Reading a nanobody interface on a DUF424 family protein

The target is a DUF424 family protein from Thermoprotei, possibly one domain of it: MYAYVKKYYEGGDVVVLAVCDEEVLGKVLREGEVVLDISKEFFNGFKTHVDDIPYLLEGAVSAVLVGDNVVRKAIEAGYIHPEAVLTVCNVPYAYFVKI

The starting binder is a nanobody of 126 residues: QVQLQESGGGLVQAGGSLRLSCAASGGSISFYHMAWFRQAPGKAREFAAGISWNGRSTDYEDSVKGRFTISRDNAKNTMYLQMNSLKPEDTAVYYCAAGLPVLRNFGRIGEEALYWGKGTQVTVSS

The two are predicted to dock like this:
């Protein structure tokens, strides 16, 4: 299972990590008043295995996560509380910032 | 942590213009959708204008469309709201907010904002 990752730098630090499951890249998901745009411009950096995601998150100040696999990996690694996960069209998404 | 500070509010006569600024510090706004919200006395805070993280998409609440223009200058780490043809009903505290780039409908930033400014008062006299 694969994910797309884009790193956003400020100086030498990764300040935002944009991560989404392979299958959701480029989709626009609409449920009620919420519209989630999983744009290639924001998320399409490089492709990697989902097992790499916990290590990439370790190096990032914050992350935007979309999809079942990447959100699960972030929960398992302790970055996201399960009750903080949001959904649109049964696709989970989450955000965290390290203090 | 990004910190947002609004400026440019004040007292203006109906028909006048103001330009609000939202300056960011502690981090770049280049990675966030940005929006202006406003709260009139005794009313709920409501969406006024939004702009995408890359500046290519904007949206406006119907009552301000054609009169207000949102813009951003990522190099200056600042967002702006040009307000023309002001009316007494535009009187409110105006807040800037930063939201996740995955949220296409900018009004949703009001529910899920990452960062809020402290607000600037705009008063439009009759």
């Amino acid at each position: 299972m694969y994910a797309y990752v884009k790193k956003y730098y400020e100086g030498g630090d990764v300040v935002v990590l944009a991560v989404c499951d392979e299958e959701v890249l480029g989709k626009v998901l609409r449920e009620g008043e919420v519209v989630l745009d999983i744009s290639k411009e924001f998320f399409n950096g490089f492709k990697t295995h989902v097992d790499d995601i916990p290590y990439l998150l370790e190096g990032a100040v914050s992350a935007v996560l979309v999809g079942d696999n990447v959100v699960r990996k972030a929960i398992e690694a302790g970055y996201i509380h399960p009750e903080a996960v949001l959904t649109v069209c049964n696709v989970p998404y989450a955000y965290f910032v390290k203090i | 942590q990004v910190q947002l500070q609004e400026s440019g509010g004040g007292l203006v006569q109906a028909g006048g213009s103001l330009r609000l600024s939202c300056a960011a510090s502690g981090g770049s706004i280049s990675f966030y959708h940005m929006a202006w919200f406003r709260q009139a006395p005794g009313k709920a805070r409501e969406f006024a204008a939004g702009i995408s993280w890359n500046g290519r998409s904007t949206d406006y609440e119907d009552s301000v469309k054609g009169r207000f223009t949102i813009s951003r200058d990522n190099a200056k780490n600042t967002m702006y709201l040009q307000m023309n043809s002001l009316k007494p009903e535009d009187t409110a505290v105006y807040y800037c907010a930063a939201g996740l780039p995955v949220l296409r409908n900018f009004g949703r930033i009001g529910e899920e904002a990452l960062y809020w400014g402290k607000g600037t008062q705009v008063t439009v006299s009759s």

The site is mostly strand, including target Y8, V16, V34 to D37 and Y95, with E41 to F43 in a helix. All three binder CDRs reach it. Numbering is sequential along each chain, rather than by an antibody scheme. Every structure here is modelled, and every binding outcome is a prediction drawn from those models, with nothing measured. Mutations are in the binder, and each variant is built on and compared with the incumbent, the best design so far.

Variant 1. Binder R104 lies against target V28 and V35 and forms a salt bridge with D37, while L114 touches Y95. Do R to A at position 104 and L to R at position 114 weaken the modelled interaction? Result: Yes, they do. A104 keeps a backbone hydrogen bond to V35 but loses V28 and D37, and R114 shifts to V97. The missing salt bridge is a plausible cause, though either mutation could contribute.

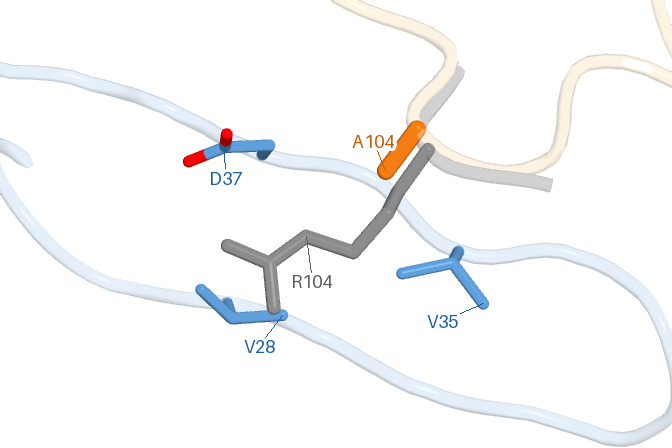
R to A at position 104 beside target V28, V35 and D37, with the old side chain gray, the new orange and target residues blue. Dashes in these pictures mark polar contacts in a single prediction; the text counts only contacts that most of the models share.

Variant 2. Binder F31 rests on target Y8, V15 and V16, and R56 pairs with E41. Would one expect poorer binding from F to Y at position 31 with R to K at position 56? Result: No, better binding is predicted, and this becomes the incumbent. Y31 keeps the ring's contacts and adds packing and a hydrogen bond with E10, while K56 only grazes E41. The new hydroxyl may outweigh the lost salt bridge.

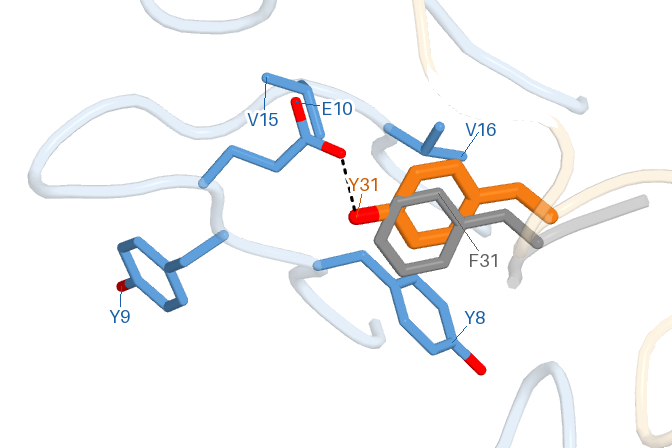
F to Y at position 31, with target Y8, E10, V15 and V16.

Variant 3. Binder P101, in CDR3, sits against target F42. After P to I at position 101, how well is the binder predicted to bind? Result: Far less well. I101 still touches F42, but binder R104, N105 and R108 lose contacts with V28, V35 and V34, respectively. Proline restricts the backbone, so it probably holds the loop in shape.

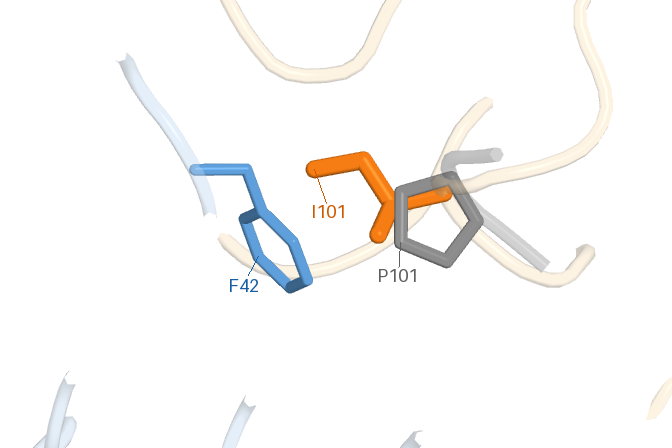
P to I at position 101, with target F42.

Variant 4. Binder Y31 spans target Y8, E10, V15 and V16, and N54 hydrogen-bonds to E41. Is Y to I at position 31 with N to F at position 54 a favourable change in the model? Result: No, strongly unfavourable. I31 reaches only Y8 and V16, F54 meets E41 without a hydrogen bond, and binder L100 and R108 also lose contacts. Both mutations remove polar bonds to glutamates, so both may cost something.

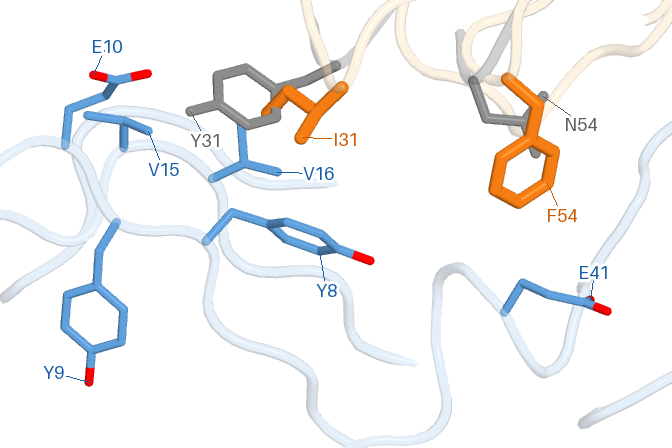
Y to I at position 31 and N to F at position 54, with target Y8, E10, V16 and E41.

Variant 5. Binder Y31 covers target Y8, V15 and V16 and bonds to E10. Does Y to K at position 31 weaken the predicted interaction? Result: Yes, greatly. K31 retains Y8 and V16 but forms no salt bridge with E10, and binder N105 loses its bond to V35. A flexible, charged chain seems a poor substitute for a flat ring on this largely nonpolar patch.

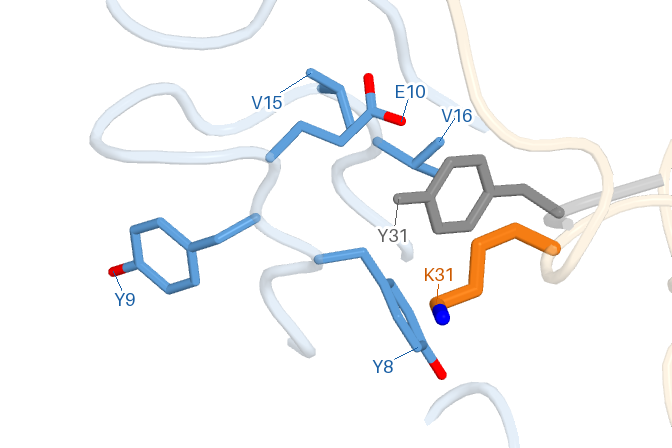
Y to K at position 31, with target Y8, E10, V15 and V16.

Variant 6. Binder Y32 both contacts and hydrogen-bonds to target Y95. Would one expect Y to F at position 32 to bind less well? Result: No, better binding is expected, and the mutation is carried forward. F32 stays against Y95 without the bond. Perhaps the hydroxyl costs more to strip of water than its bond repays.

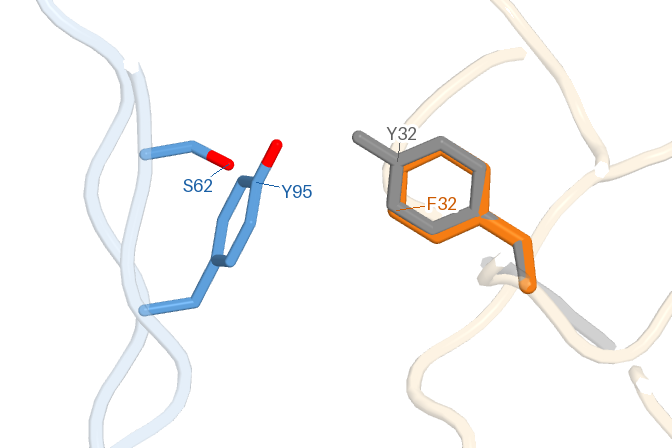
Y to F at position 32, with target S62 and Y95.

Variant 7. Binder P101 touches target F42, while V102 nestles against L36 and F43 and bonds to D37 backbone to backbone. After P to F at position 101 and V to I at position 102, how does predicted binding fare? Result: Far worse. The model finds no reliable placement for the binder, so contacts cannot explain this. Variant 3 makes the loss of proline a suspect.

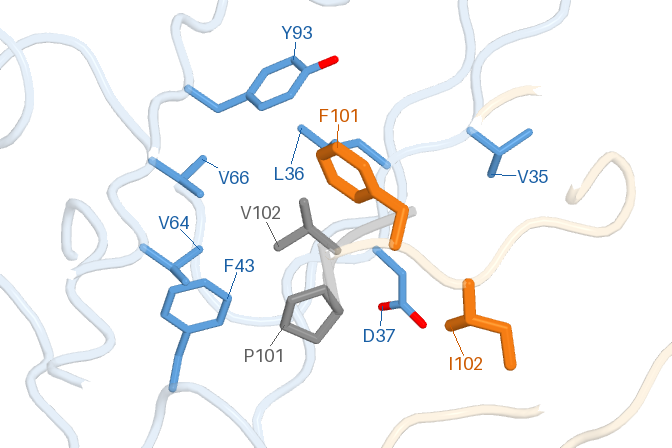
P to F at position 101 and V to I at position 102, laid onto the incumbent's pose near target L36, D37 and F43.

Variant 8. Binder W53 leans on target Y8, E41 and F42, and V102 on L36 and F43. Does the model favour W to L at position 53 with V to F at position 102? Result: No, the pair is very unfavourable, and no dependable complex emerges. Leucine may cover too little, or phenylalanine may crowd its pocket; the two cannot be separated.

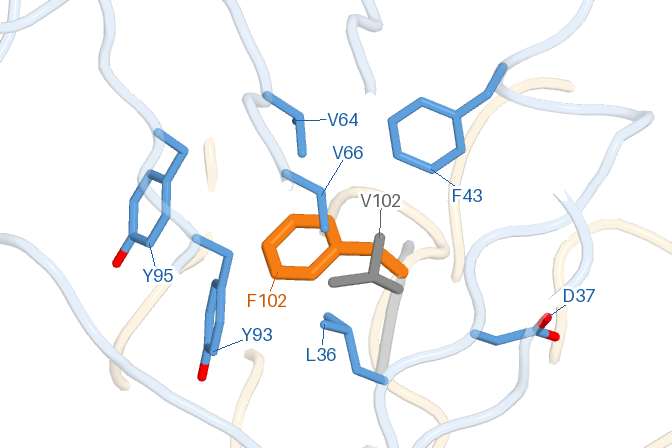
V to F at position 102, with target L36, D37, F43 and V64.

Variant 9. Binder N105 hydrogen-bonds to the backbone of target E33 and V35, and R108 touches V34. Do N to S at position 105 and R to E at position 108 weaken the computed interaction? Result: Yes, severely. S105 makes no lasting contact and binder R104 leaves V28, although E108 keeps V34 and bonds to the V35 backbone. Serine may be too short to replace the amide.

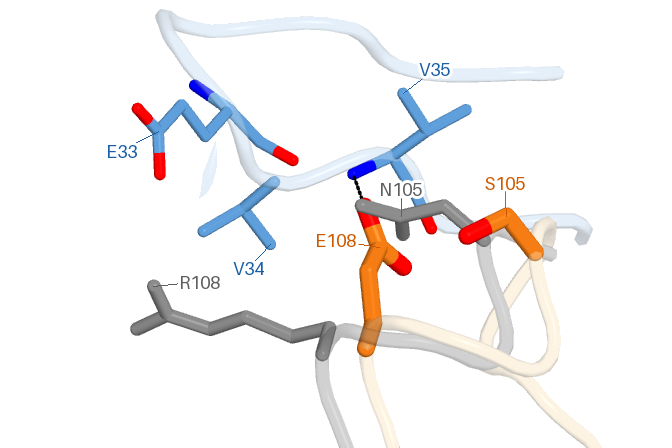
N to S at position 105 and R to E at position 108, with target E33, V34 and V35.

Variant 10. Binder F32 contacts target Y95; R104 lies along V28 and V35 and pairs with D37, despite the nearby positive R30. Is weaker binding expected from F to I at position 32 with R to K at position 104? Result: Yes, much weaker binding is predicted. I32 falls away from the target, and K104 loses V28 and the salt bridge. Keeping the positive charge appears insufficient, though the missing ring may matter too.

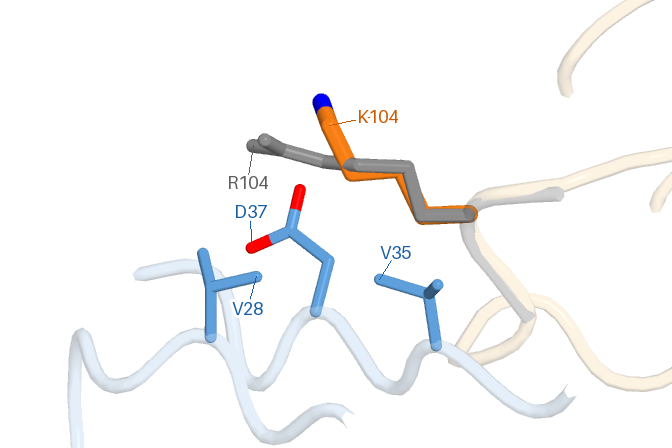
R to K at position 104, with target V28, V35 and D37.

Variant 11. Binder L100 touches target V64, Y93 and Y95, while I109 has no stable contact. After L to F at position 100 and I to L at position 109, what binding is predicted? Result: Better than before, and both mutations enter the incumbent. F100 spreads across V16, S62, A63, V64 and Y95; L109 stays clear. Binder F32 moves from Y95 to V16, Y31 trades its E10 bond for the Y9 backbone, and W53 leaves Y8. Fuller nonpolar packing at 100 is the likely benefit, although it is not tested alone.

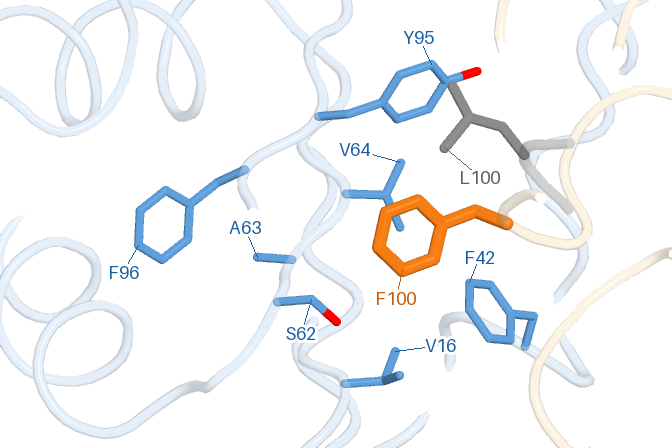
L to F at position 100, with target V16, S62, A63, V64 and Y95.

Variant 12. Binder R108 rests on target V34. Is R to D at position 108 favourable for predicted binding? Result: It is neutral, and the incumbent stays. D108 merely brushes E33 and V34. Charge seems unimportant here, which points toward position 105 as the trouble in variant 9.

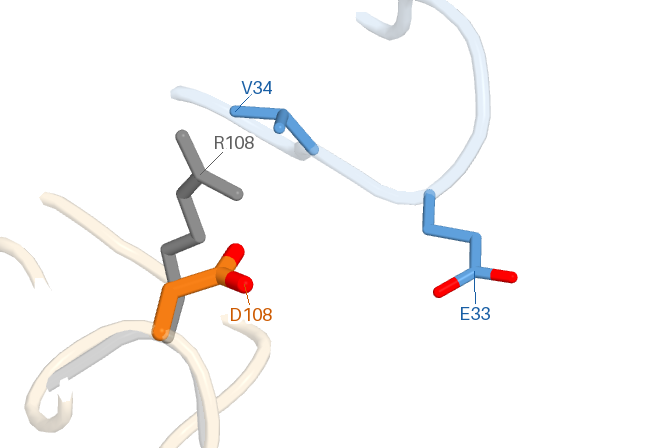
R to D at position 108, with target E33 and V34.

Variant 13. Binder Y31 covers its patch around target V16 and bonds to the Y9 backbone, and P101 meets F42. Do Y to M at position 31 and P to Y at position 101 weaken the modelled interaction? Result: Yes, drastically. The binder's position becomes uncertain, leaving no contacts to interpret. Both positions have already proved sensitive to single mutations.

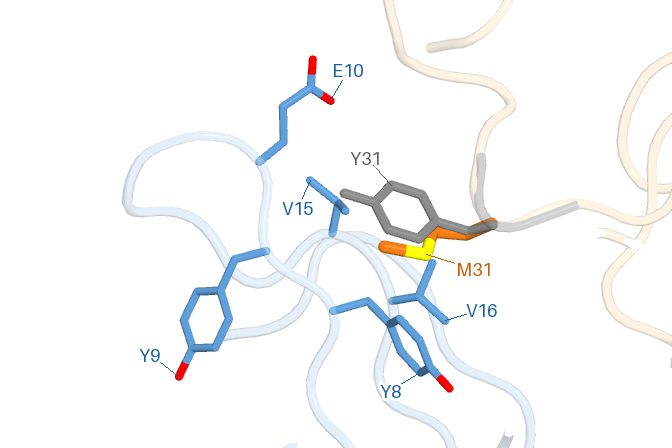
Y to M at position 31, with target Y8, Y9, V15 and V16.

Variant 14. Binder V102 sits among target L36, F42, F43, V64 and Y95, while G110 has no steady partner. Would one expect poorer binding from V to L at position 102 with G to L at position 110? Result: No, comparable binding is expected, and neither is kept. L102 retains the D37 backbone bond and exchanges F42 and Y95 for I38, V66 and Y93; L110 does not engage. The pocket apparently accommodates a slightly larger aliphatic group.

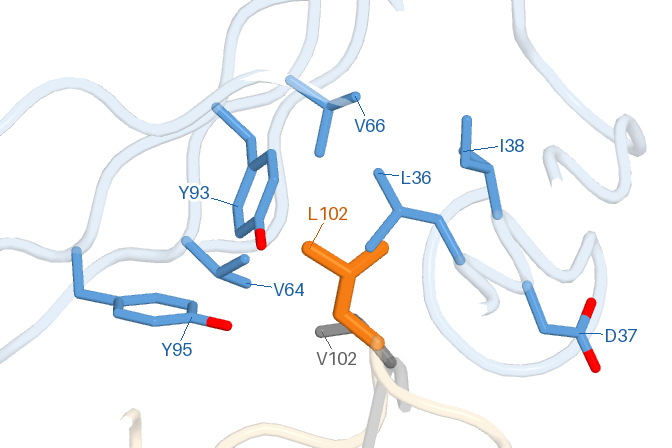
V to L at position 102, with target L36, I38, V64, V66 and Y93.

Variant 15. Binder Y31 lies over target Y8, E10, V15 and V16, and P101 against F42. After Y to H at position 31 and P to F at position 101, how well does the modelled binder bind? Result: Far less well, with no trustworthy binding geometry. Histidine cannot be judged separately, since replacing the proline might suffice.

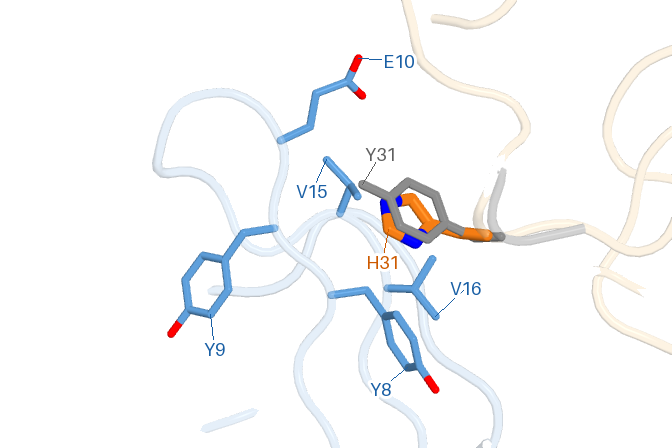
Y to H at position 31, with target Y8, E10, V15 and V16.

Variant 16. Binder F100 fills the patch around target V64, and E112 touches L86 and hydrogen-bonds to Y93 and Y95. Is F to Y at position 100 with E to L at position 112 predicted to help? Result: No, it is very unfavourable. Y100 gains hydrogen bonds to S62 and the A63 backbone, but L112 keeps only packing on Y95, and binder F32, V102 and R108 lose contacts. Losing the glutamate's bonds, burying a hydroxyl, or both could be responsible.

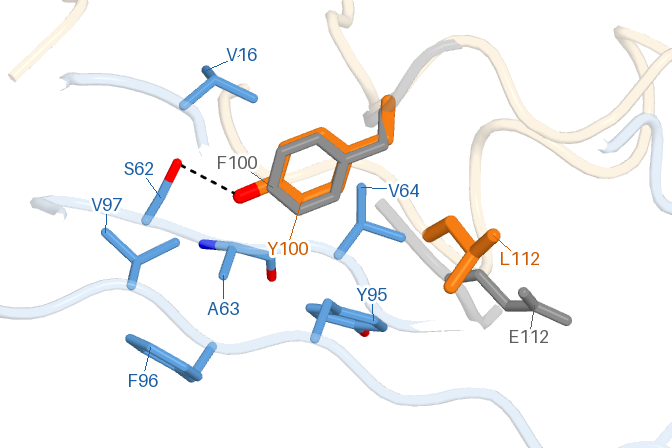
F to Y at position 100 and E to L at position 112, with target S62, A63, V64 and Y95.

Variant 17. Binder R108 contacts only target V34. Does R to Y at position 108 weaken the predicted interaction? Result: No, it is essentially unaffected, and arginine stays. Y108 lies against E33 and V34. With aspartate also tolerated, this position looks peripheral.

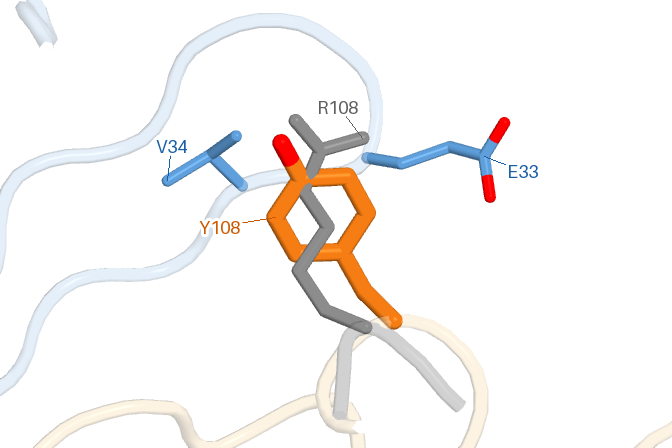
R to Y at position 108, with target E33 and V34.

Variant 18. Binder Y31 spans target Y8, E10, V15 and V16, and L114 touches Y95 and V97. Is weaker binding expected from Y to Q at position 31 with L to G at position 114? Result: Yes, far weaker binding is predicted. Q31 holds only Y8 and V16, G114 loses touch with the target, and binder F32 and V102 shed contacts. Reduced packing at both positions is the likely explanation.

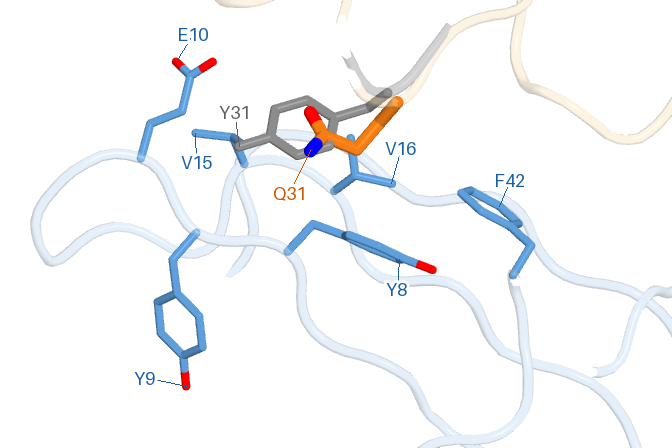
Y to Q at position 31, with target Y8, Y9, V15 and V16.

The best design is variant 11, which carries Y31, F32, K56, F100 and L109. Its modelled interface is confident, and its predicted binding is far better than that of the start: QVQLQESGGGLVQAGGSLRLSCAASGGSISYFHMAWFRQAPGKAREFAAGISWNGKSTDYEDSVKGRFTISRDNAKNTMYLQMNSLKPEDTAVYYCAAGFPVLRNFGRLGEEALYWGKGTQVTVSS

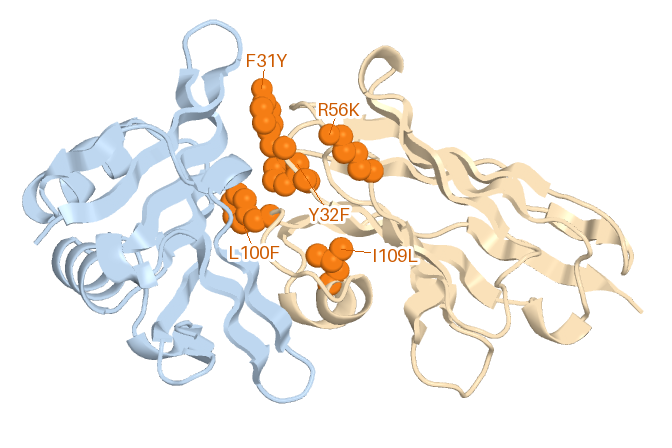
The whole final complex, with the target pale blue, the binder pale orange and side chains that differ from the start as orange spheres.

What does this target want from a binder? The predictions favour aromatic rings on its nonpolar strand surface: tyrosine at binder position 31 over target Y8, V15 and V16, phenylalanine at 32 beside it, and phenylalanine at 100 over V64 and Y95. They favour proline at 101, probably for loop shape, and valine or leucine at 102, against target L36 and F43.

On evidence from paired mutations, they also favour keeping binder R104 for target D37, N105 for the E33 backbone, E112 for Y93 and Y95, W53 for F42, and L114 for Y95 and V97. Binder position 108 accepts quite different side chains, and the salt bridge from 56 appears dispensable. The changes to avoid are replacing the proline, removing the ring at 31, and giving up the polar contacts of CDR3. An added hydrogen bond is no guarantee of better predicted binding.